The surface that the binder covered was a set of loops bearing hydrophobic side chains and exposed backbone, flanked by an arginine-rich helix and charged strand residues. It belonged to a DUF4136 domain-containing protein from a Rhodothermaceae bacterium, and the binder was a helical miniprotein of 74 residues. All structures and binding outcomes described here were computed, and none was measured.

Target sequence: MKHLFCFLPLLLAGCVSTQNIPVEDRARTYDLDYDTVFDATVQMLAEQGFAITDAEKEEGIINTDYRAEDRIFSFISGPTRRKISALVSNAPDGTQILLNFDLQEFVDQSPGGGDGIYRSQALTPRVARRYYREFFDALEDYLPAE

Starting binder: DERELEDVGDDALQFLANFARRLRERIAAAGGSEREIRAILRMAYRELKAAAEYFSQRLIEALRNLRRRRRRRQ

Predicted complex (target, then binder):
Amino acid sequence: MKHLFCFLPLLLAGCVSTQNIPVEDRARTYDLDYDTVFDATVQMLAEQGFAITDAEKEEGIINTDYRAEDRIFSFISGPTRRKISALVSNAPDGTQILLNFDLQEFVDQSPGGGDGIYRSQALTPRVARRYYREFFDALEDYLPAE
Amino acid sequence: DERELEDVGDDALQFLANFARRLRERIAAAGGSEREIRAILRMAYRELKAAAEYFSQRLIEALRNLRRRRRRRQ
């Protein structure tokens, strides 16, 4: 009987994760050289307050630490944080950036206690797509025009 | 443009979905304690009031920005 309870959490997690954002919403290709796109991405992330944990230019890998979000709605909703991963790669039309956002929410284990954990935050598809669009729009201000 | 208004609505719906889920979890974790449940509901009310003020202010600002852009385009 305990095996049925173990399967239920996995099914719920799978249902939440079935709301994946398509690659076309998480990737853009720029007609710019690889180094230009890679360096602009690192610069923008740093200026947005992300701590860069990995910047492997040869592999095109950029990872950040979690950045705290400013919005805290007291006890019920808890604070949130965000980590950004980017993969920069060569494409036939230029340089592609593929993004992955890892958003987490803080969840207290007991009322009034300080023993909480962070867990993945489920987003509606509309909010998630807007977050990716906003990232790319901001990145384009760091890229050379023309 | 109207996107700012739509974004406020999308964010409010995102908040309500998360809030409802978190509230259910906290009530379940209270284990039937009437005192804990009452405290949770009191905090939930305060958070909903703060959220209503926050999203109302975002809505007002989005409307002001839309009016400014329409005046400049006229």

In the starting model, the binder's first helix ran from the target's arginine-rich helix across the loops to the strands, while its second helix lay against the loop carrying target Phe73, Phe75 and Ile76. Each candidate was made from, and compared with, the reference, meaning the best design up to that point. The starting binder was the initial reference.

The first candidate had tyrosine in place of Glu36, a residue on the binder's second helix that only grazed target Pro111. This form was predicted to grip the target about as tightly as the reference and was not kept. The tyrosine rested against Pro111 and binder Ala17 met target Leu11, but binder Arg26 lost its hydrogen bond to the backbone of target Phe75. The gains and the loss may have cancelled, or all may have mattered little.

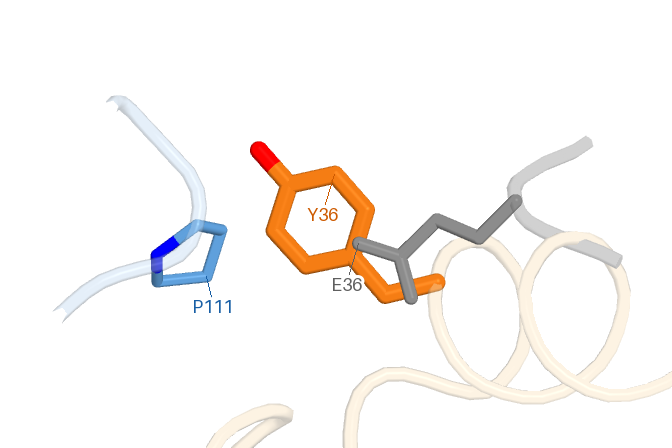
Tyrosine (orange) in place of binder Glu36 (gray), with target Pro111 in blue. Throughout, dashed lines are the polar contacts of just the one model drawn; some don't hold up in repeat predictions, and the text doesn't count them.

Aspartate in place of Glu36 shortened the same side chain beside target Pro111 while preserving its charge. The mutation left the predicted stability of the complex essentially unchanged, and the reference stood. Aspartate also just brushed the proline. Since a large aromatic and a short acid fared alike, this position probably contributed little.

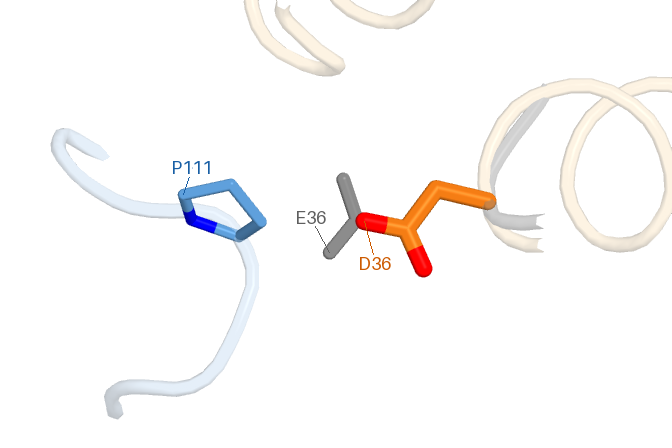
Aspartate in place of binder Glu36 near target Pro111, with the old binder laid onto the new pose.

Aspartate in place of Asn18 put a negative charge on the binder's first helix, where the asparagine had lightly touched target Ser77 and Glu105. Next to the reference, this variant was predicted to bind about equally well, and it was not adopted. Asp18 sat near the like charge of Glu105, and binder Arg26 came away from target Ile76. Neither change seemed to cost much in this pose.

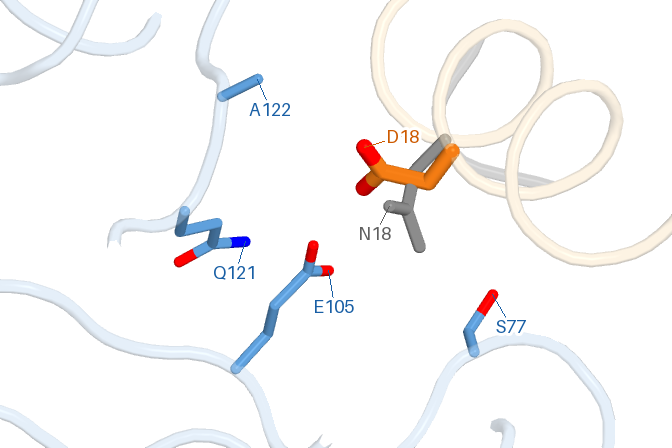
Aspartate in place of binder Asn18, with target Ser77, Glu105, Gln121 and Ala122.

The next candidate combined isoleucine in place of Gln14 with phenylalanine in place of Tyr54. Gln14, on the first helix, had hydrogen-bonded to the backbone of target Ala122 and Thr124 and leaned on Leu123, while Tyr54, on the second, had lain against target Phe73. This form was predicted to grip far less tightly, and it could not be placed on the target with confidence. Isoleucine's inability to make side-chain hydrogen bonds was a plausible cause, although the two mutations were not separated.

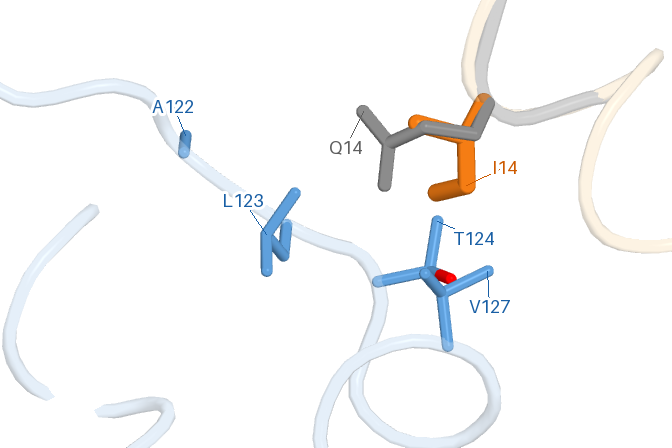
Isoleucine in place of binder Gln14, laid onto the reference pose, with target Ala122, Leu123, Thr124 and Val127.

Tyrosine in place of Glu47 came with tryptophan in place of Ala50, both on the binder's second helix. Glu47 had packed against target Phe73 and Ile76 and hydrogen-bonded to Ser77 and the loop backbone, whereas Ala50 had hardly reached Phe73. The pair was predicted to destabilize the complex severely. No reliable pose emerged, but two bulky rings might have crowded the loop while removing the glutamate's hydrogen bonds.

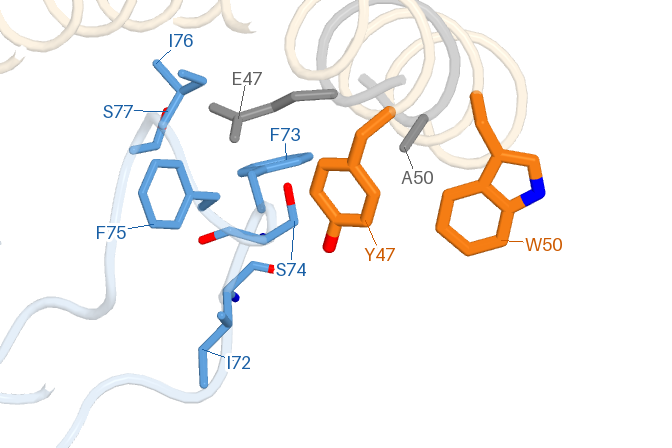
Tyrosine and tryptophan in place of binder Glu47 and Ala50, laid onto the reference pose, with target Ile72 through Ser77.

Glutamine in place of Arg26 altered a first-helix residue that had formed a salt bridge with target Asp108, hydrogen-bonded to the backbone of Phe75 and touched Ile76. The variant was expected to bind about as well as the reference, which was retained. Gln26 merely skimmed target Ile76, Asp108 and Pro111, and binder Ala44 lost contact with Ile76. The arginine's contacts therefore appeared dispensable, perhaps because water competes well for polar groups at an interface's edge.

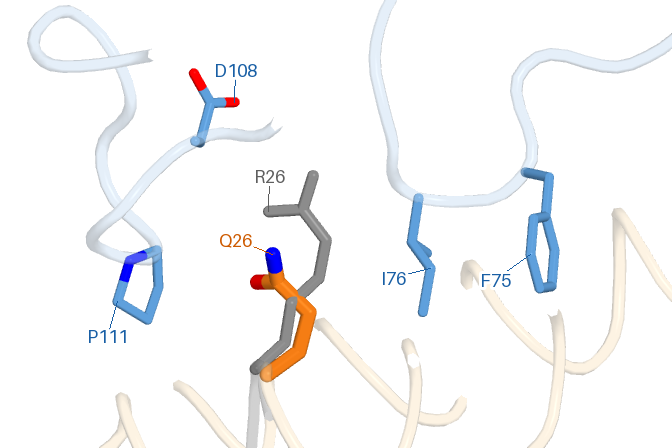
Glutamine in place of binder Arg26, with target Phe75, Ile76, Asp108 and Pro111.

Another candidate carried tyrosine in place of both Asp10 and Glu47. Asp10, on the first helix, had packed against target Arg126 in a salt bridge, and Glu47 had held the target loop between Phe73 and Ser77. This form's predicted grip was far weaker, with no trustworthy pose to inspect. Tyr47 had now appeared in two badly weakened candidates, which cast suspicion on it, but it had been accompanied each time.

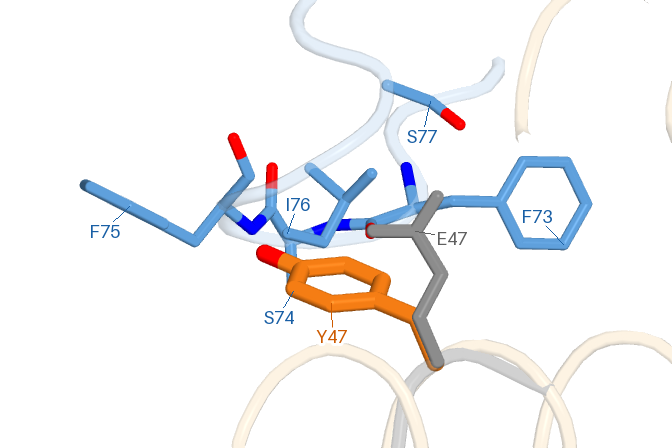
Tyrosine in place of binder Glu47, laid onto the reference pose, with target Phe73 through Ser77.

Glutamine in place of Asp10 and histidine in place of Gln14 changed neighbouring turns of the binder's first helix, which had engaged target Arg126 and the Ala122 to Thr124 stretch respectively. Together they greatly destabilized the modelled complex and left the binder's position uncertain. Glutamine lacks the charge for a salt bridge, and histidine presents its hydrogen-bonding atoms differently from an amide, so either could have contributed.

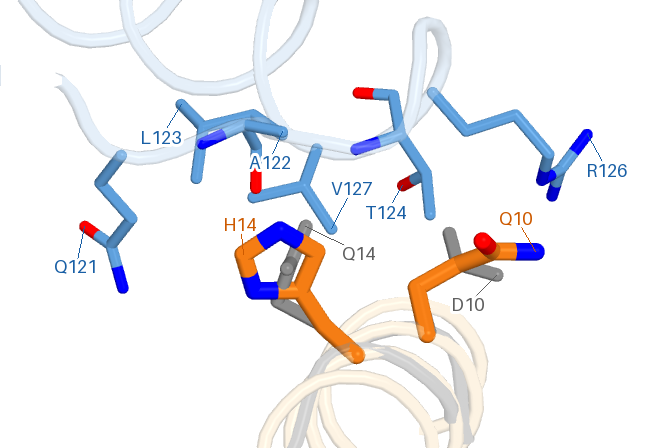
Glutamine and histidine in place of binder Asp10 and Gln14, laid onto the reference pose, with target Ala122, Thr124 and Arg126.

Serine in place of Gln14 was paired with tyrosine in place of Glu36, changing the binder's partner for the backbone of target Ala122 and Thr124 and its faint contact with Pro111. Next to the reference, this variant was predicted to bind far worse, and it had no dependable pose. Because Tyr36 alone had been neutral, serine was the likelier cause. It can hydrogen-bond, but was probably too short to reach as glutamine had.

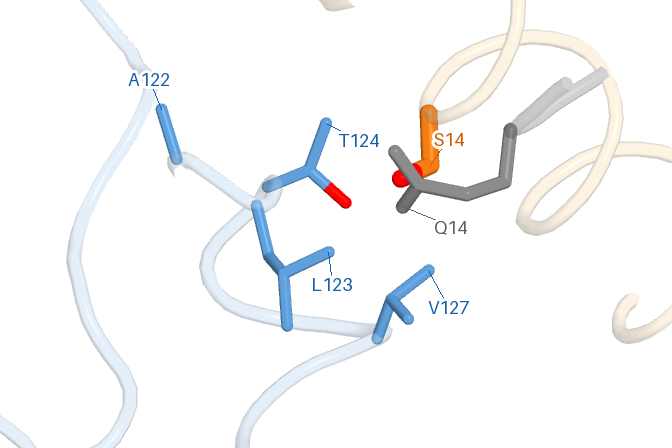
Serine in place of binder Gln14, with target Ala122, Leu123, Thr124 and Val127.

Glutamine in place of Phe15 exchanged a first-helix ring that had rested on target Phe73 for a polar side chain. This form was predicted to hold the target far less tightly, and no convincing arrangement of the two proteins was found. Here a single mutation was responsible. The likely explanation was that Phe73 needed a nonpolar neighbour to shield it from water, a job to which an amide is poorly suited.

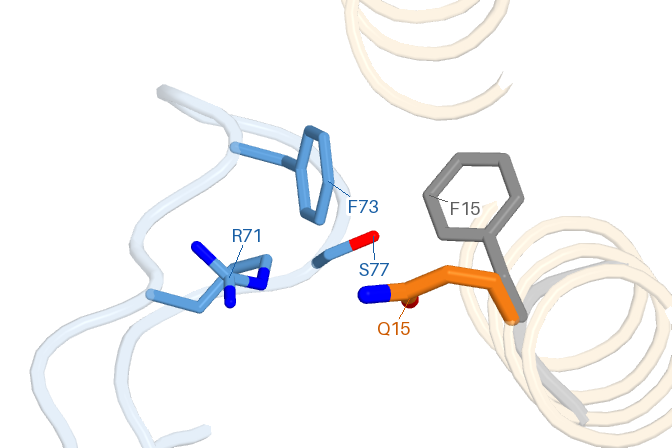
Glutamine in place of binder Phe15, laid onto the reference pose, with target Arg71, Phe73 and Ser77.

Phenylalanine in place of Asp10 changed the binder's salt-bridge partner for target Arg126, this time alone. The mutation was predicted to destabilize the complex. The ring still lay against Arg126, but the pose shifted: binder Glu6 lost its salt bridge to that arginine, and binder Asp7 switched to it from target Arg130. Binder Phe15 and Phe19 gained contacts with target Ile76 and Phe75 respectively, which apparently did not make up for the disturbed charge pairing.

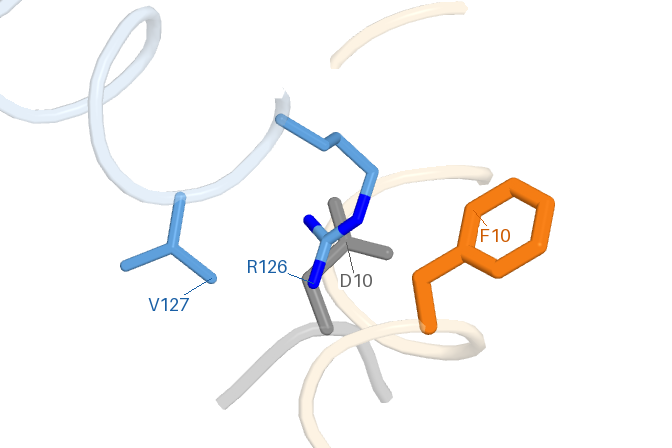
Phenylalanine in place of binder Asp10, with target Arg126 and Val127.

Aspartate in place of Gln14 and glutamine in place of Glu47 changed two binder residues that had bonded to target backbone, at Ala122 and Thr124 and at Ile76 and Ser77 respectively. This variant was predicted to bind worse than the reference. Asp14 bonded to Thr124 but not Ala122, which binder Asn18 picked up. Gln47 kept hold of Ile76 but lost target Phe73 and Ser77, and binder Arg26 and Ala44 also lost loop contacts. A looser hold on either loop could have explained the result.

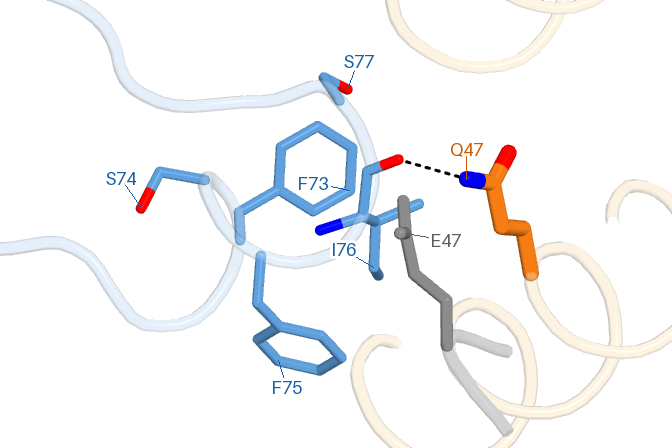
Glutamine in place of binder Glu47, with target Phe73 through Ser77.

Asparagine in place of Ala29 came with glutamate in place of Met43. Ala29, on the first helix, had made no consistent target contact, and Met43, on the second, had lain against target Phe75. This form was predicted to grip more tightly and became the reference, carrying both mutations forward. Asn29 grazed target Gln109, Glu43 stayed against Phe75, and binder Asp7 gained a backbone hydrogen bond with target Arg130. Meanwhile binder Arg22 parted from target Val107, and binder Arg26 and Ala44 from Ile76. These contacts did not readily explain the gain, and neither mutation could be credited alone.

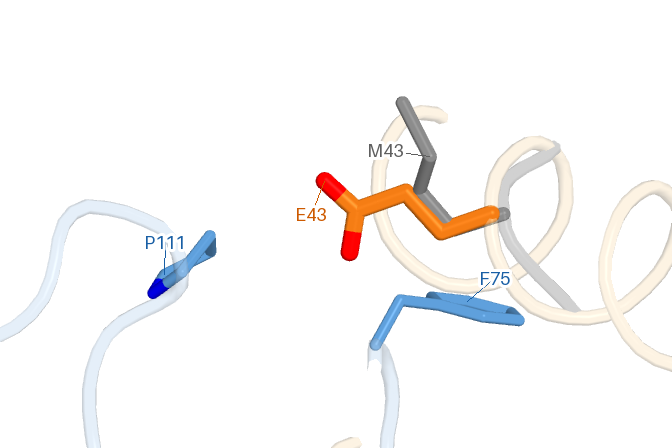
Glutamate in place of binder Met43 near target Phe75 and Pro111, with the old binder laid onto the new pose.

On this reference, tyrosine in place of Gln14 was combined with glutamine in place of Glu25. The former residue had bonded to the backbone of target Ala122 and Thr124, and the latter, farther along the first helix, had paired with target Arg119. The mutations sharply destabilized the predicted complex, leaving no reliable pose. Loss of the glutamine's backbone bonds would fit the earlier changes at position 14, though the missing salt bridge might also have counted.

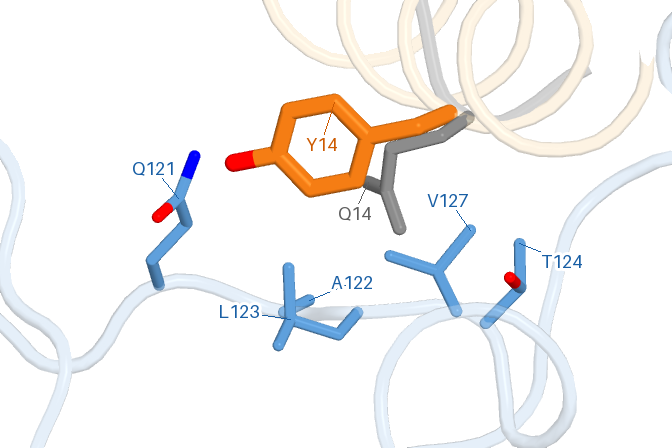
Tyrosine in place of binder Gln14, laid onto the reference pose, with target Gln121 through Thr124 and Val127.

Isoleucine in place of Glu43 put a branched hydrocarbon where the binder's glutamate had touched target Phe75. Next to the reference, this variant was predicted to bind worse. Isoleucine touched Phe75 too, so the contacts offered no explanation. With methionine, glutamate and isoleucine all reaching the same ring, hydrophobicity alone did not seem to decide what suited this position.

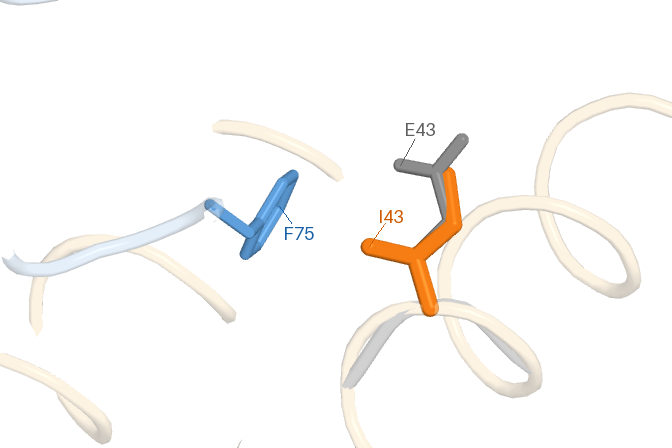
Isoleucine in place of binder Glu43 near target Phe75, with the old binder laid onto the new pose.

Serine in place of Ala51 added a hydroxyl to a second-helix residue that had sat against target Phe73. This form was expected to grip about as tightly as the reference and was not kept. Serine preserved the contact, although binder Glu47 lost its hydrogen bond to the backbone of target Ile76. The new side chain was presumably still small enough to leave room for the ring.

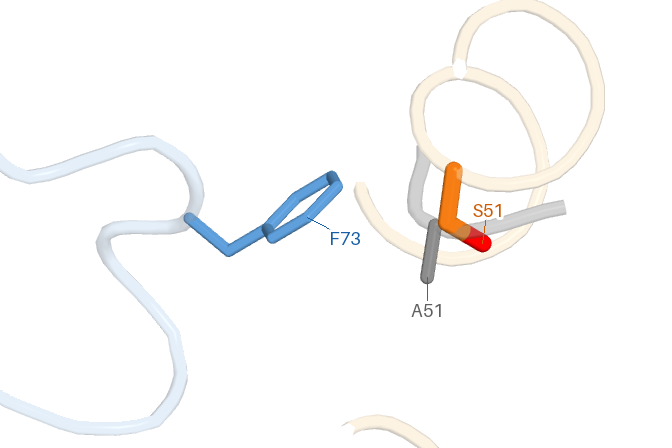
Serine in place of binder Ala51, with target Phe73.

Aspartate in place of Asn18 was then tried on the reference containing Asn29 and Glu43, where binder Asn18 had hydrogen-bonded to target Ser77. The mutation was predicted to stabilize the complex and was kept. Asp18 formed a salt bridge with target Arg71 and packed against Ile76, while binder Gln14 gained a hydrogen bond to target Thr124. The same mutation had been neutral in the starting binder, where it lay near target Glu105. Its value probably depended on whether the surrounding pose offered it a positive partner.

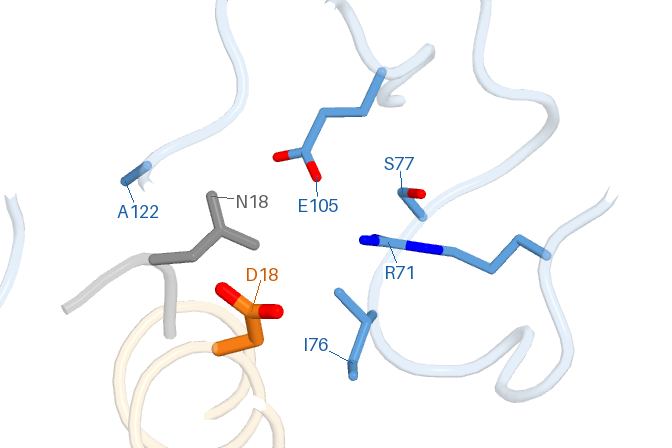
Aspartate in place of binder Asn18, with target Arg71, Ile76, Ser77, Glu105 and Ala122.

That candidate was the best design overall, with aspartate in place of Asn18, asparagine in place of Ala29 and glutamate in place of Met43. It was predicted to bind far better than the starting binder, and its interface was modelled with confidence.

Final binder: DERELEDVGDDALQFLADFARRLRERIANAGGSEREIRAILREAYRELKAAAEYFSQRLIEALRNLRRRRRRRQ

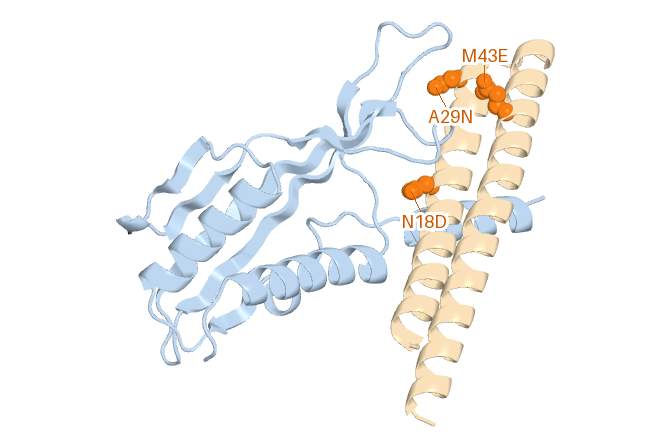
The whole final complex, with the target in pale blue, the binder in pale orange and the side chains that differ from the start as orange spheres.

Taken together, the predictions favored a binder that enclosed the target's hydrophobic loop and hydrogen-bonded to exposed backbone. Phenylalanine at binder position 15, against target Phe73, had the clearest support from a single mutation. Glutamine was favored at 14, facing target Ala122 and Thr124, and glutamate at 47, facing the hydrophobic loop: every candidate that replaced either fared worse, although each carried a second mutation. In the final model, binder Ala51, Tyr54 and Phe55 also surrounded Phe73, while binder Phe19, Leu23, Ile40 and Ala44 helped to enclose target Phe75.

Around that core, the predictions favored acidic binder residues: aspartate at 10 for target Arg126, aspartate at 18 when it could reach target Arg71, and glutamate at 43, which arrived together with Asn29. Binder Asp7 and Asp11 extended the charge pairing to target Arg130, while positions 26, 36 and 51 tolerated the changes tried. The predictions argued against a polar side chain like glutamine at 15, an aromatic at 10, isoleucine at 43, bulky rings at 47 and 50 together, and giving up the glutamine at 14.